# Side-chain swaps in a minibinder directed at SpoVG

The starting design was a 63-residue minibinder that lay against the bacterial putative septation protein SpoVG, meeting it with two helices and two strands.

Target sequence: MRITEVKVLPVDGDEKLKAYVTVKLDDCFVIRDMKVIKGTTGFFVAMPAKKMKDGTYRDLVHPLDKPTRQMLEDLVMDEYKKIQPTGHSDTAYSKAV

Starting design: GRVMVTAEEMIKFLEDIIDYVSESEREEIEELLEALKSGKLSYAEFPFYDENGNRKVLVVVDQ

A model of the two together, with the target as the first chain:
């Protein structure tokens, strides 16, 4: 399984929700509604979930093992940091690879 | 990399993200929160991404 595209859509005006993320697998499958969440110490990558009528959340999609989850989260955060100015990377171009 | 934090700081971070975690991870995080709040956890780790987007580990020792 290869992650073939990561698209980050920044969110303004929310203290915790910083972006929605879409990921393509092998150019033939798409995962939508991943999120970048900012806590007080740093960031967390959240998987798509559905809010149930009783207020609980049920996962729609999630990795089944830790290495796969880490790889997916790393790629999401790599893409997120390109759109977040921390110095000089405004010429970063996610399609250039 | 490791980032040393207090139990209170780790609790705050986990509480900030808990509404967004997967159902399978939620039980694990809730157990960690309970242990931290009890004040008798000697060591805890949790992975996160720093302000530069680099993967790191939050670490609590000597609770």

The binder's first helix ran past target K16 and the stretch from target I37 to F44, with binder I17, V21 and the strand residue F46 gathered around target F44. Binder Y49 paired its backbone with target F43 and extended its ring toward a target helix, while E25, in the binder's second helix, formed a salt bridge with target R69.

All structures and judgements of binding here came from computed predictions, not measurements. Each mutant was built on and compared with the parent sequence, meaning the best design up to that point. Residues belong to the binder unless marked as the target's.

## K12Q + E23G + Y49F

The modelled interface improved with K12Q + E23G + Y49F, which became the parent sequence. Lacking a hydroxyl, F49 gave up the hydrogen bonds to target D74 but kept its backbone pairing and its packing against target F43, E73 and M77. Nearby, R55 gained a salt bridge to target D74 and a hydrogen bond to the backbone of target Q70. Q12 rested on target T40 as the lysine had, while loop residue G23 lost a backbone hydrogen bond to target D59. No single swap could be credited.

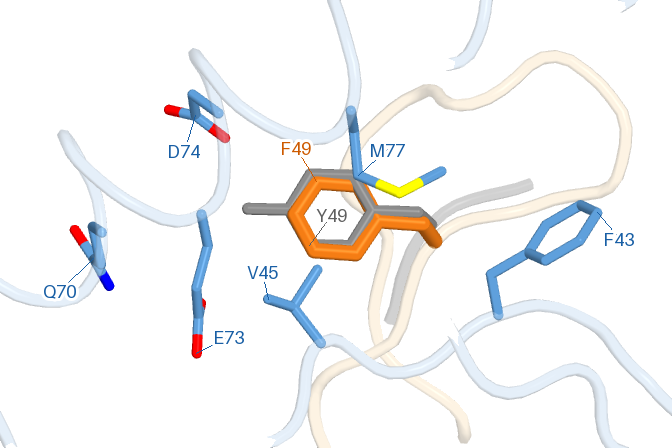
Y49F, with the old side chain in gray, the new one in orange and target residues, including F43, E73, D74 and M77, in blue. Dashes in these pictures mark polar contacts in a single prediction; some don't hold up in repeat predictions, and the text doesn't count them.

## E25D + F48M + E51L

E25D + F48M + E51L improved the modelled interface, and all three swaps were carried forward. In the loop between the strands, glutamate had only grazed the target, whereas L51 settled on target T41 and G42, plausibly a better match for that uncharged patch. The shorter D25 preserved the salt bridge to target R69 and also met target F44. M48 retained target G42 but not T41. The separate contributions were not resolved.

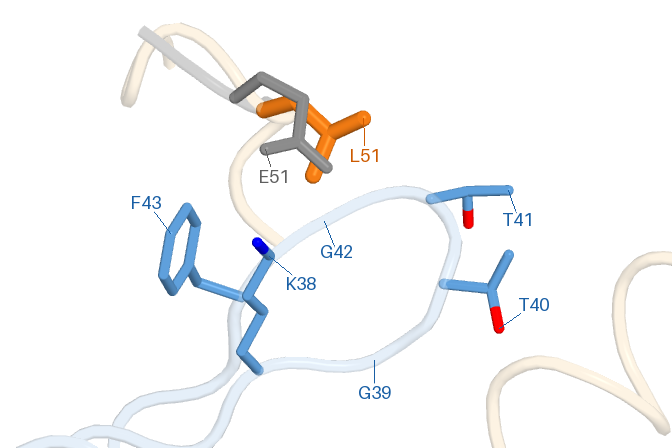
E51L beside the target segment from K38 to F43.

## E15Q

E15Q left the modelled interface essentially unchanged, and the parent sequence was kept. Both side chains at this first-helix position only brushed target K16, so the charge apparently contributed little.

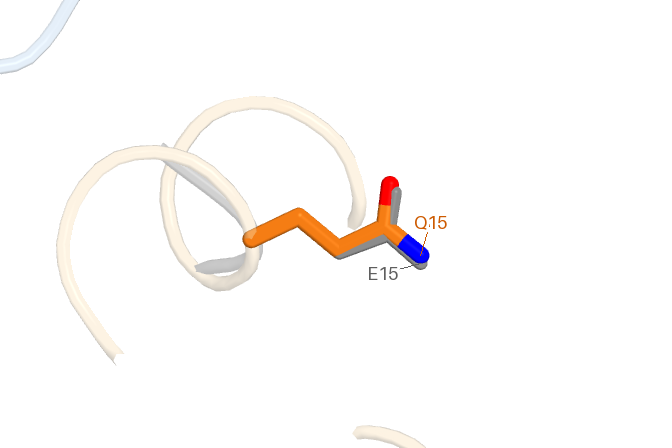
E15Q, with no target residue near enough to be drawn.

## S22G + M48F + F49Y

With S22G + M48F + F49Y, the modelled interface held about level, so the mutant was not adopted. The restored F48 reached target T41 again, and Y49 recovered its hydrogen bonds to target D74, while glycine in the loop between the helices gave up the packing on target Y57. In this combination, extra hydrogen bonds brought no net benefit.

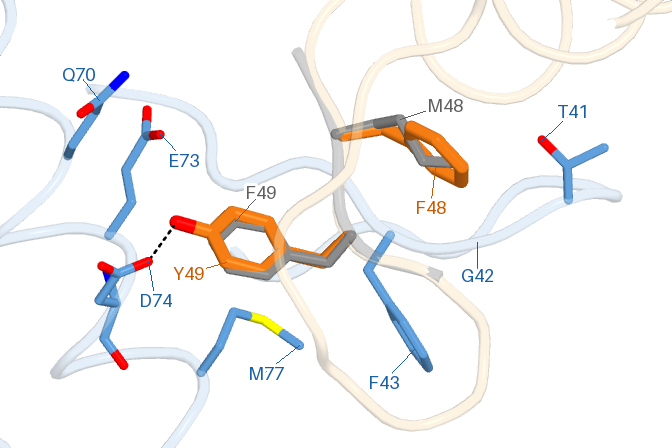
F49Y and M48F with target T41, G42, F43, E73, D74 and M77.

## M48F + F49Y + L51E

The modelled interface deteriorated sharply with M48F + F49Y + L51E, and the parent sequence stood. E51 traded packing on target T41 and G42 for a salt bridge to target K38. Y49 again bonded to target D74, but R55 lost its bridge to that residue. Comparison with the preceding mutant suggested that leucine suited position 51 better, although the two also differed at position 22.

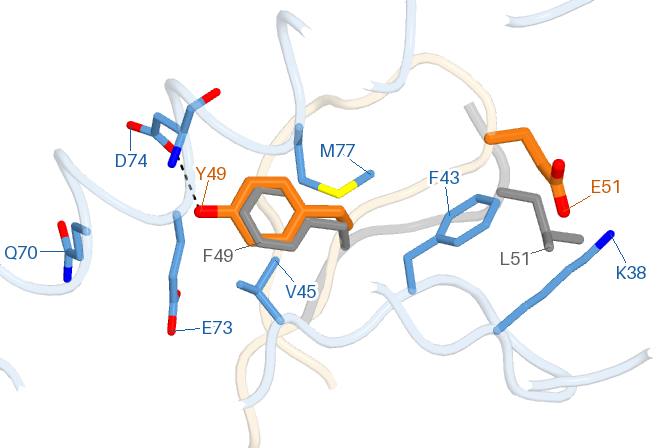
F49Y and L51E with target K38, F43, E73, D74 and M77.

## F49N

On its own, F49N caused a large deterioration of the modelled interface and was discarded. Asparagine preserved the backbone pairing with target F43 and the contact with target M77, but no longer lay against target E73 and D74. Strand pairing therefore seemed insufficient without a broad ring to cover the adjoining target helix.

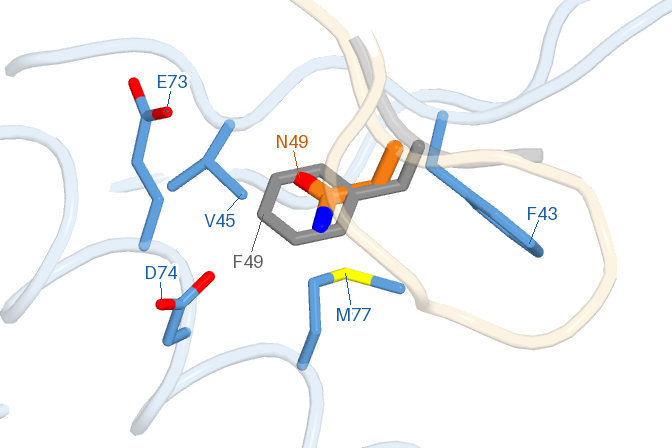
F49N among target F43, V45, E73, D74 and M77.

## F13V

After F13V, the modelled interface deteriorated, and the swap was not kept. Phenylalanine had reached from the first helix to target G42, whereas valine only skimmed target T41. Glycine leaves the backbone exposed for a flat ring to lie on, and valine was probably too short to substitute.

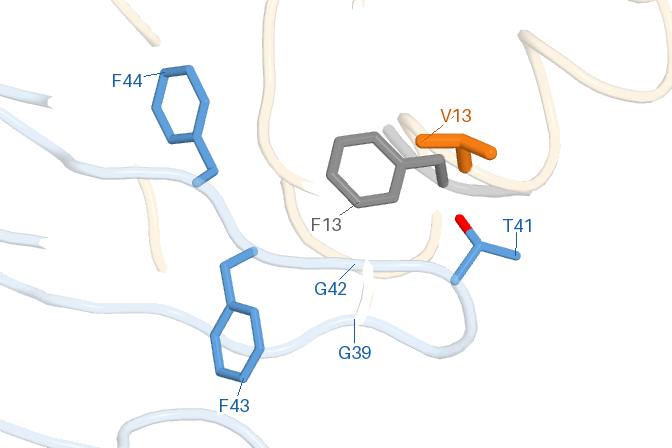
F13V facing target G39 and T41 to F44.

## D16N + R26M + L51V

D16N + R26M + L51V brought a marked deterioration of the modelled interface and was set aside. N16 kept hydrogen bonds to target K16 and the backbone of target T40, but lost its charge and another hydrogen bond to that threonine. The smaller V51 reached target T41 but not G42, while M26 leaned on target Y57 as arginine had. The losses at 16 and 51 were both plausible causes, but neither was isolated.

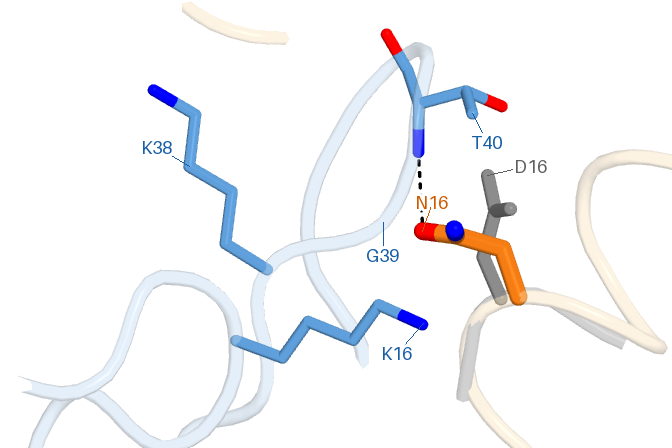
D16N near target K16, K38, G39 and T40.

## F13L

The modelled interface deteriorated severely with F13L, so phenylalanine stayed. Leucine contacted target T41 in place of G42, suggesting, as valine had, that hydrophobicity could not replace the ring's shape. The contacts did not explain why leucine fared worse than valine.

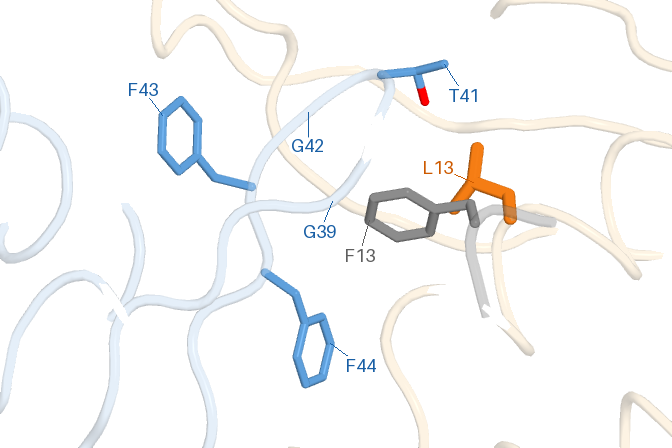
F13L alongside target G39 and T41 to F44.

## F46D

With F46D, the modelled interface deteriorated greatly, and the parent sequence was retained. The strand's phenylalanine had lain against target F44, whereas aspartate found no lasting partner. Further along, M48 lost target G42 and F49 lost target D74. A charge in this hydrophobic cluster probably disturbed the seating of the whole strand.

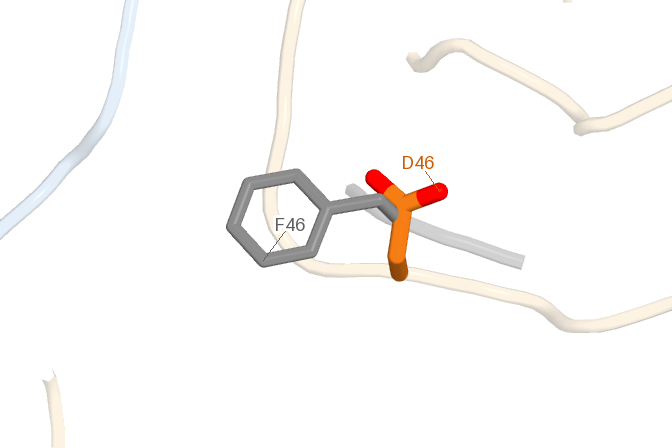
F46D, with the old binder laid onto the new pose and no target residue close enough to be drawn.

## S22E + R26V + F49I

S22E + R26V + F49I made the modelled interface deteriorate steeply and was dropped. E22 added a salt bridge to target K35, but V26 lost hold of target Y57. I49 kept the backbone pairing while losing target E73 and D74, an echo of F49N, although its share of the damage could not be separated.

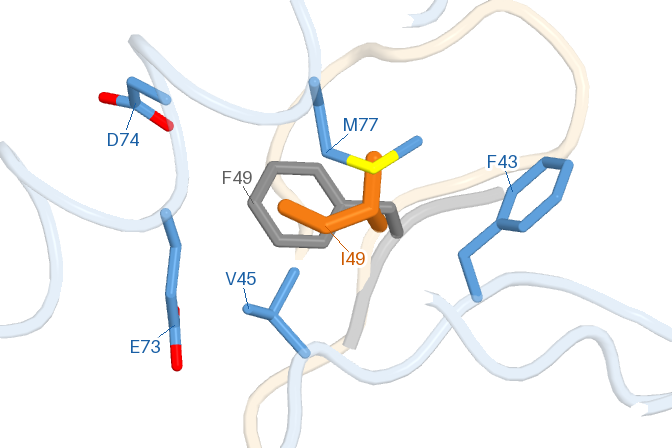
F49I with target F43, V45, E73, D74 and M77.

## D25W

A large deterioration of the modelled interface followed D25W, which was not retained. Tryptophan touched target R69 but could not form the aspartate's salt bridge, and the contact with target F44 disappeared. Elsewhere, Y20 parted from target D14. Bulk appeared to be a poor substitute for the paired charges.

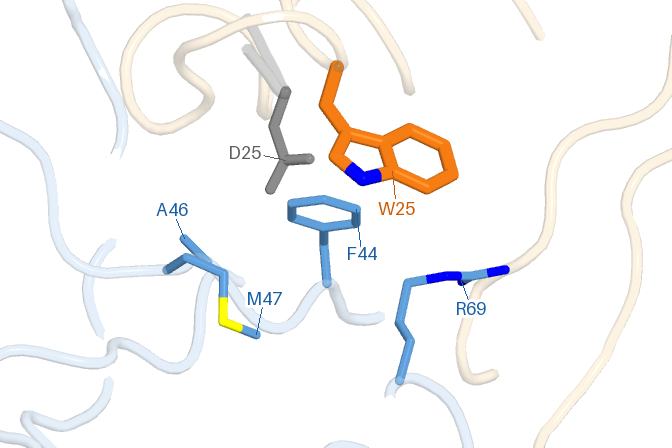
D25W near target F44, A46, M47 and R69.

## D16E + F46I + F49V

Under D16E + F46I + F49V, the modelled interface deteriorated heavily, leaving the parent sequence in place. E16 preserved the aspartate's hydrogen bonds, but I46 lost target F44, V49 lost target E73 and D74, and L51 came away from target T41 and G42. Replacing two rings with smaller branched side chains was a likely, though unproven, cause.

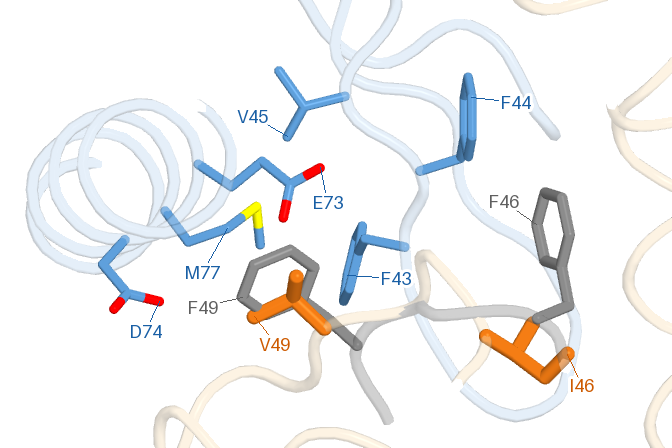
F49V and F46I with target F43, F44, E73, D74 and M77.

## D16Y + Y20W + N52I

The modelled interface deteriorated strongly with D16Y + Y20W + N52I, and none of these swaps was kept. Y16 lost the hydrogen bonds to target T40, and W20 lost both packing and a hydrogen bond with target D14. Loop position 52 remained on the fringe of target K81. The pattern suggested that the first helix relied on precisely placed polar groups.

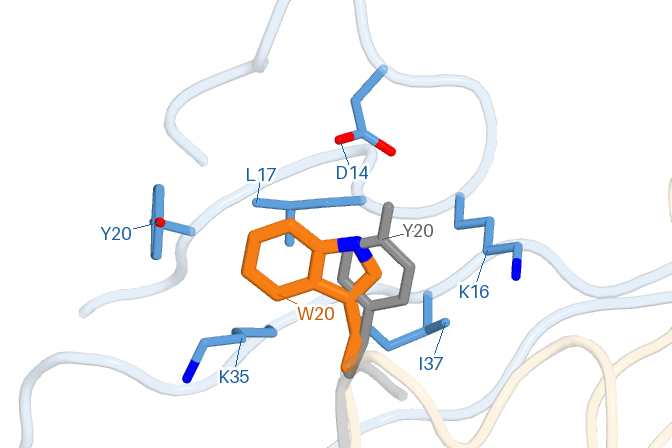
Y20W among target D14, K16, L17, K35 and I37.

## E34S

E34S made no appreciable difference to the modelled interface and was not adopted. Neither side chain at this second-helix position made sustained contact with the target, consistent with a site outside the interface.

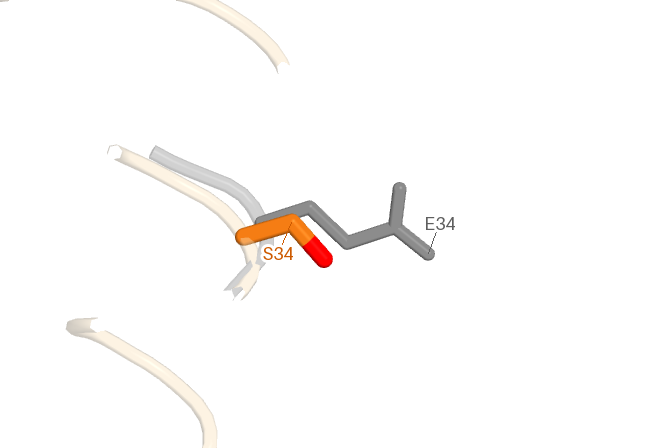
E34S, with no target residue within drawing distance.

## S22G

Made alone, S22G improved the modelled interface and entered the parent sequence. Serine had rested on target Y57, whereas glycine only lightly approached target A49, Y57 and D59, so the contacts did not explain the gain. Glycine may have eased the turn between the helices. In hindsight, M48F + F49Y had probably offset this benefit when combined with it.

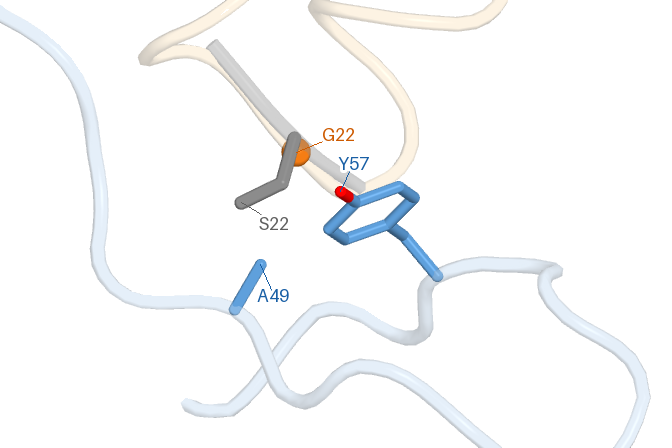
S22G beside target A49 and Y57.

## D25W in the G22 background

When D25W was made in the new parent sequence, the modelled interface deteriorated sharply, and aspartate was kept. Tryptophan now lay against target F44 as well as R69, yet the salt bridge was again lost, along with the hydrogen bond from Y20 to target D14. The repetition strengthened the inference that position 25 needed its charge.

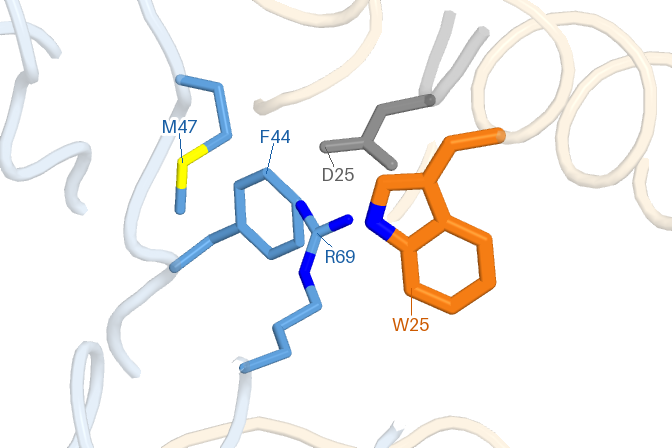
D25W with target F44, M47 and R69.

## D25P + D50E + N54G

D25P + D50E + N54G produced a severe deterioration of the modelled interface and was rejected. Proline removed the salt bridge to target R69 and scarcely reached target D59. Strand positions 50 and 54 had little or no target contact before or after. This pointed toward position 25, although effects on the binder's fold could not be excluded.

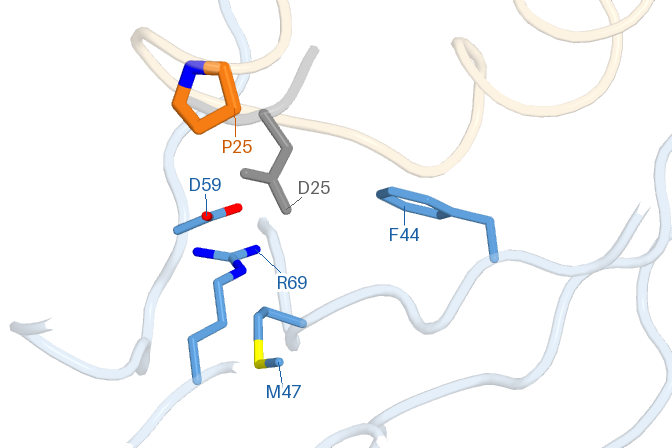
D25P near target F44, M47, D59 and R69.

## D25A + F46I + L51F

With D25A + F46I + L51F, the modelled interface deteriorated markedly, and the parent sequence remained. F51 spread across target K38 and T40 to F43, and I46 this time held on to target F44, but A25 had no stable contact. The wider loop packing apparently could not offset losing the salt bridge or the ring at 46, and may itself have been unfavorable.

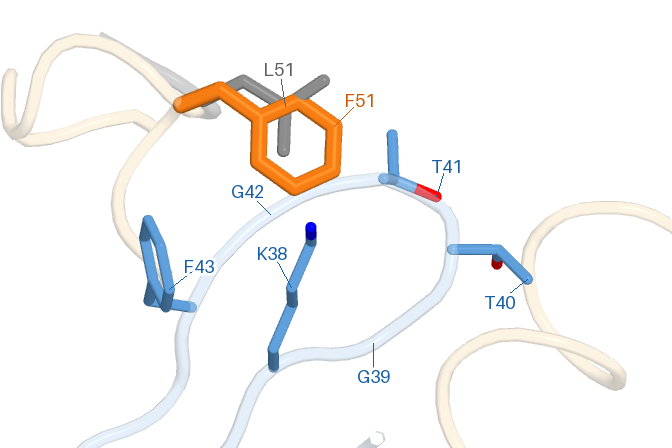
L51F against the target segment from K38 to F43.

## The design carrying K12Q + S22G + E23G + E25D + F48M + Y49F + E51L

The best design overall combined these seven swaps. Its modelled interface was greatly improved over the start and was predicted with confidence.

Final design: GRVMVTAEEMIQFLEDIIDYVGGSDREEIEELLEALKSGKLSYAEFPMFDLNGNRKVLVVVDQ

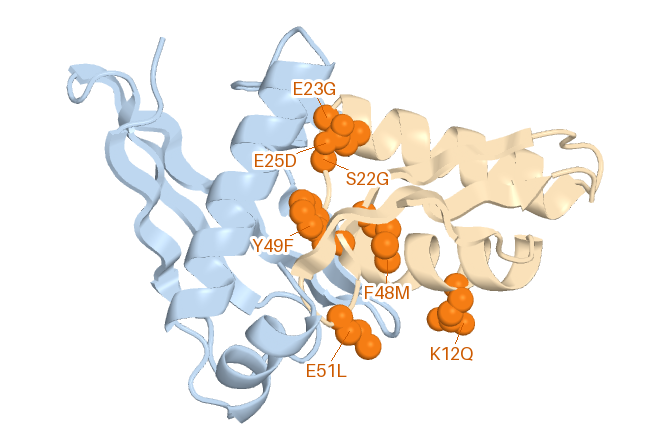
The final complex, with the target in pale blue, the binder in pale orange and side chains that differ from the start as orange spheres.

The predictions favored an interface carried by aromatic rings: F13 over target G42, F46 against target F44 alongside the aliphatic I17 and V21, and F49 across target E73, D74 and M77, its backbone paired with target F43. Around this core they favored a small acid at 25 facing target R69. The best design also held D16 at target T40, Y20 at target D14, L51 on target T41 and G42, and R55 at target E73 and D74, although no single swap tested these. Glycine was preferred to serine at 22, while positions 15 and 34 tolerated losing their charge.

The predictions argued against replacing the core rings with aliphatic or small polar side chains, exchanging the acid at 25 for bulk or a neutral residue, and assuming that additional contacts would make a better design.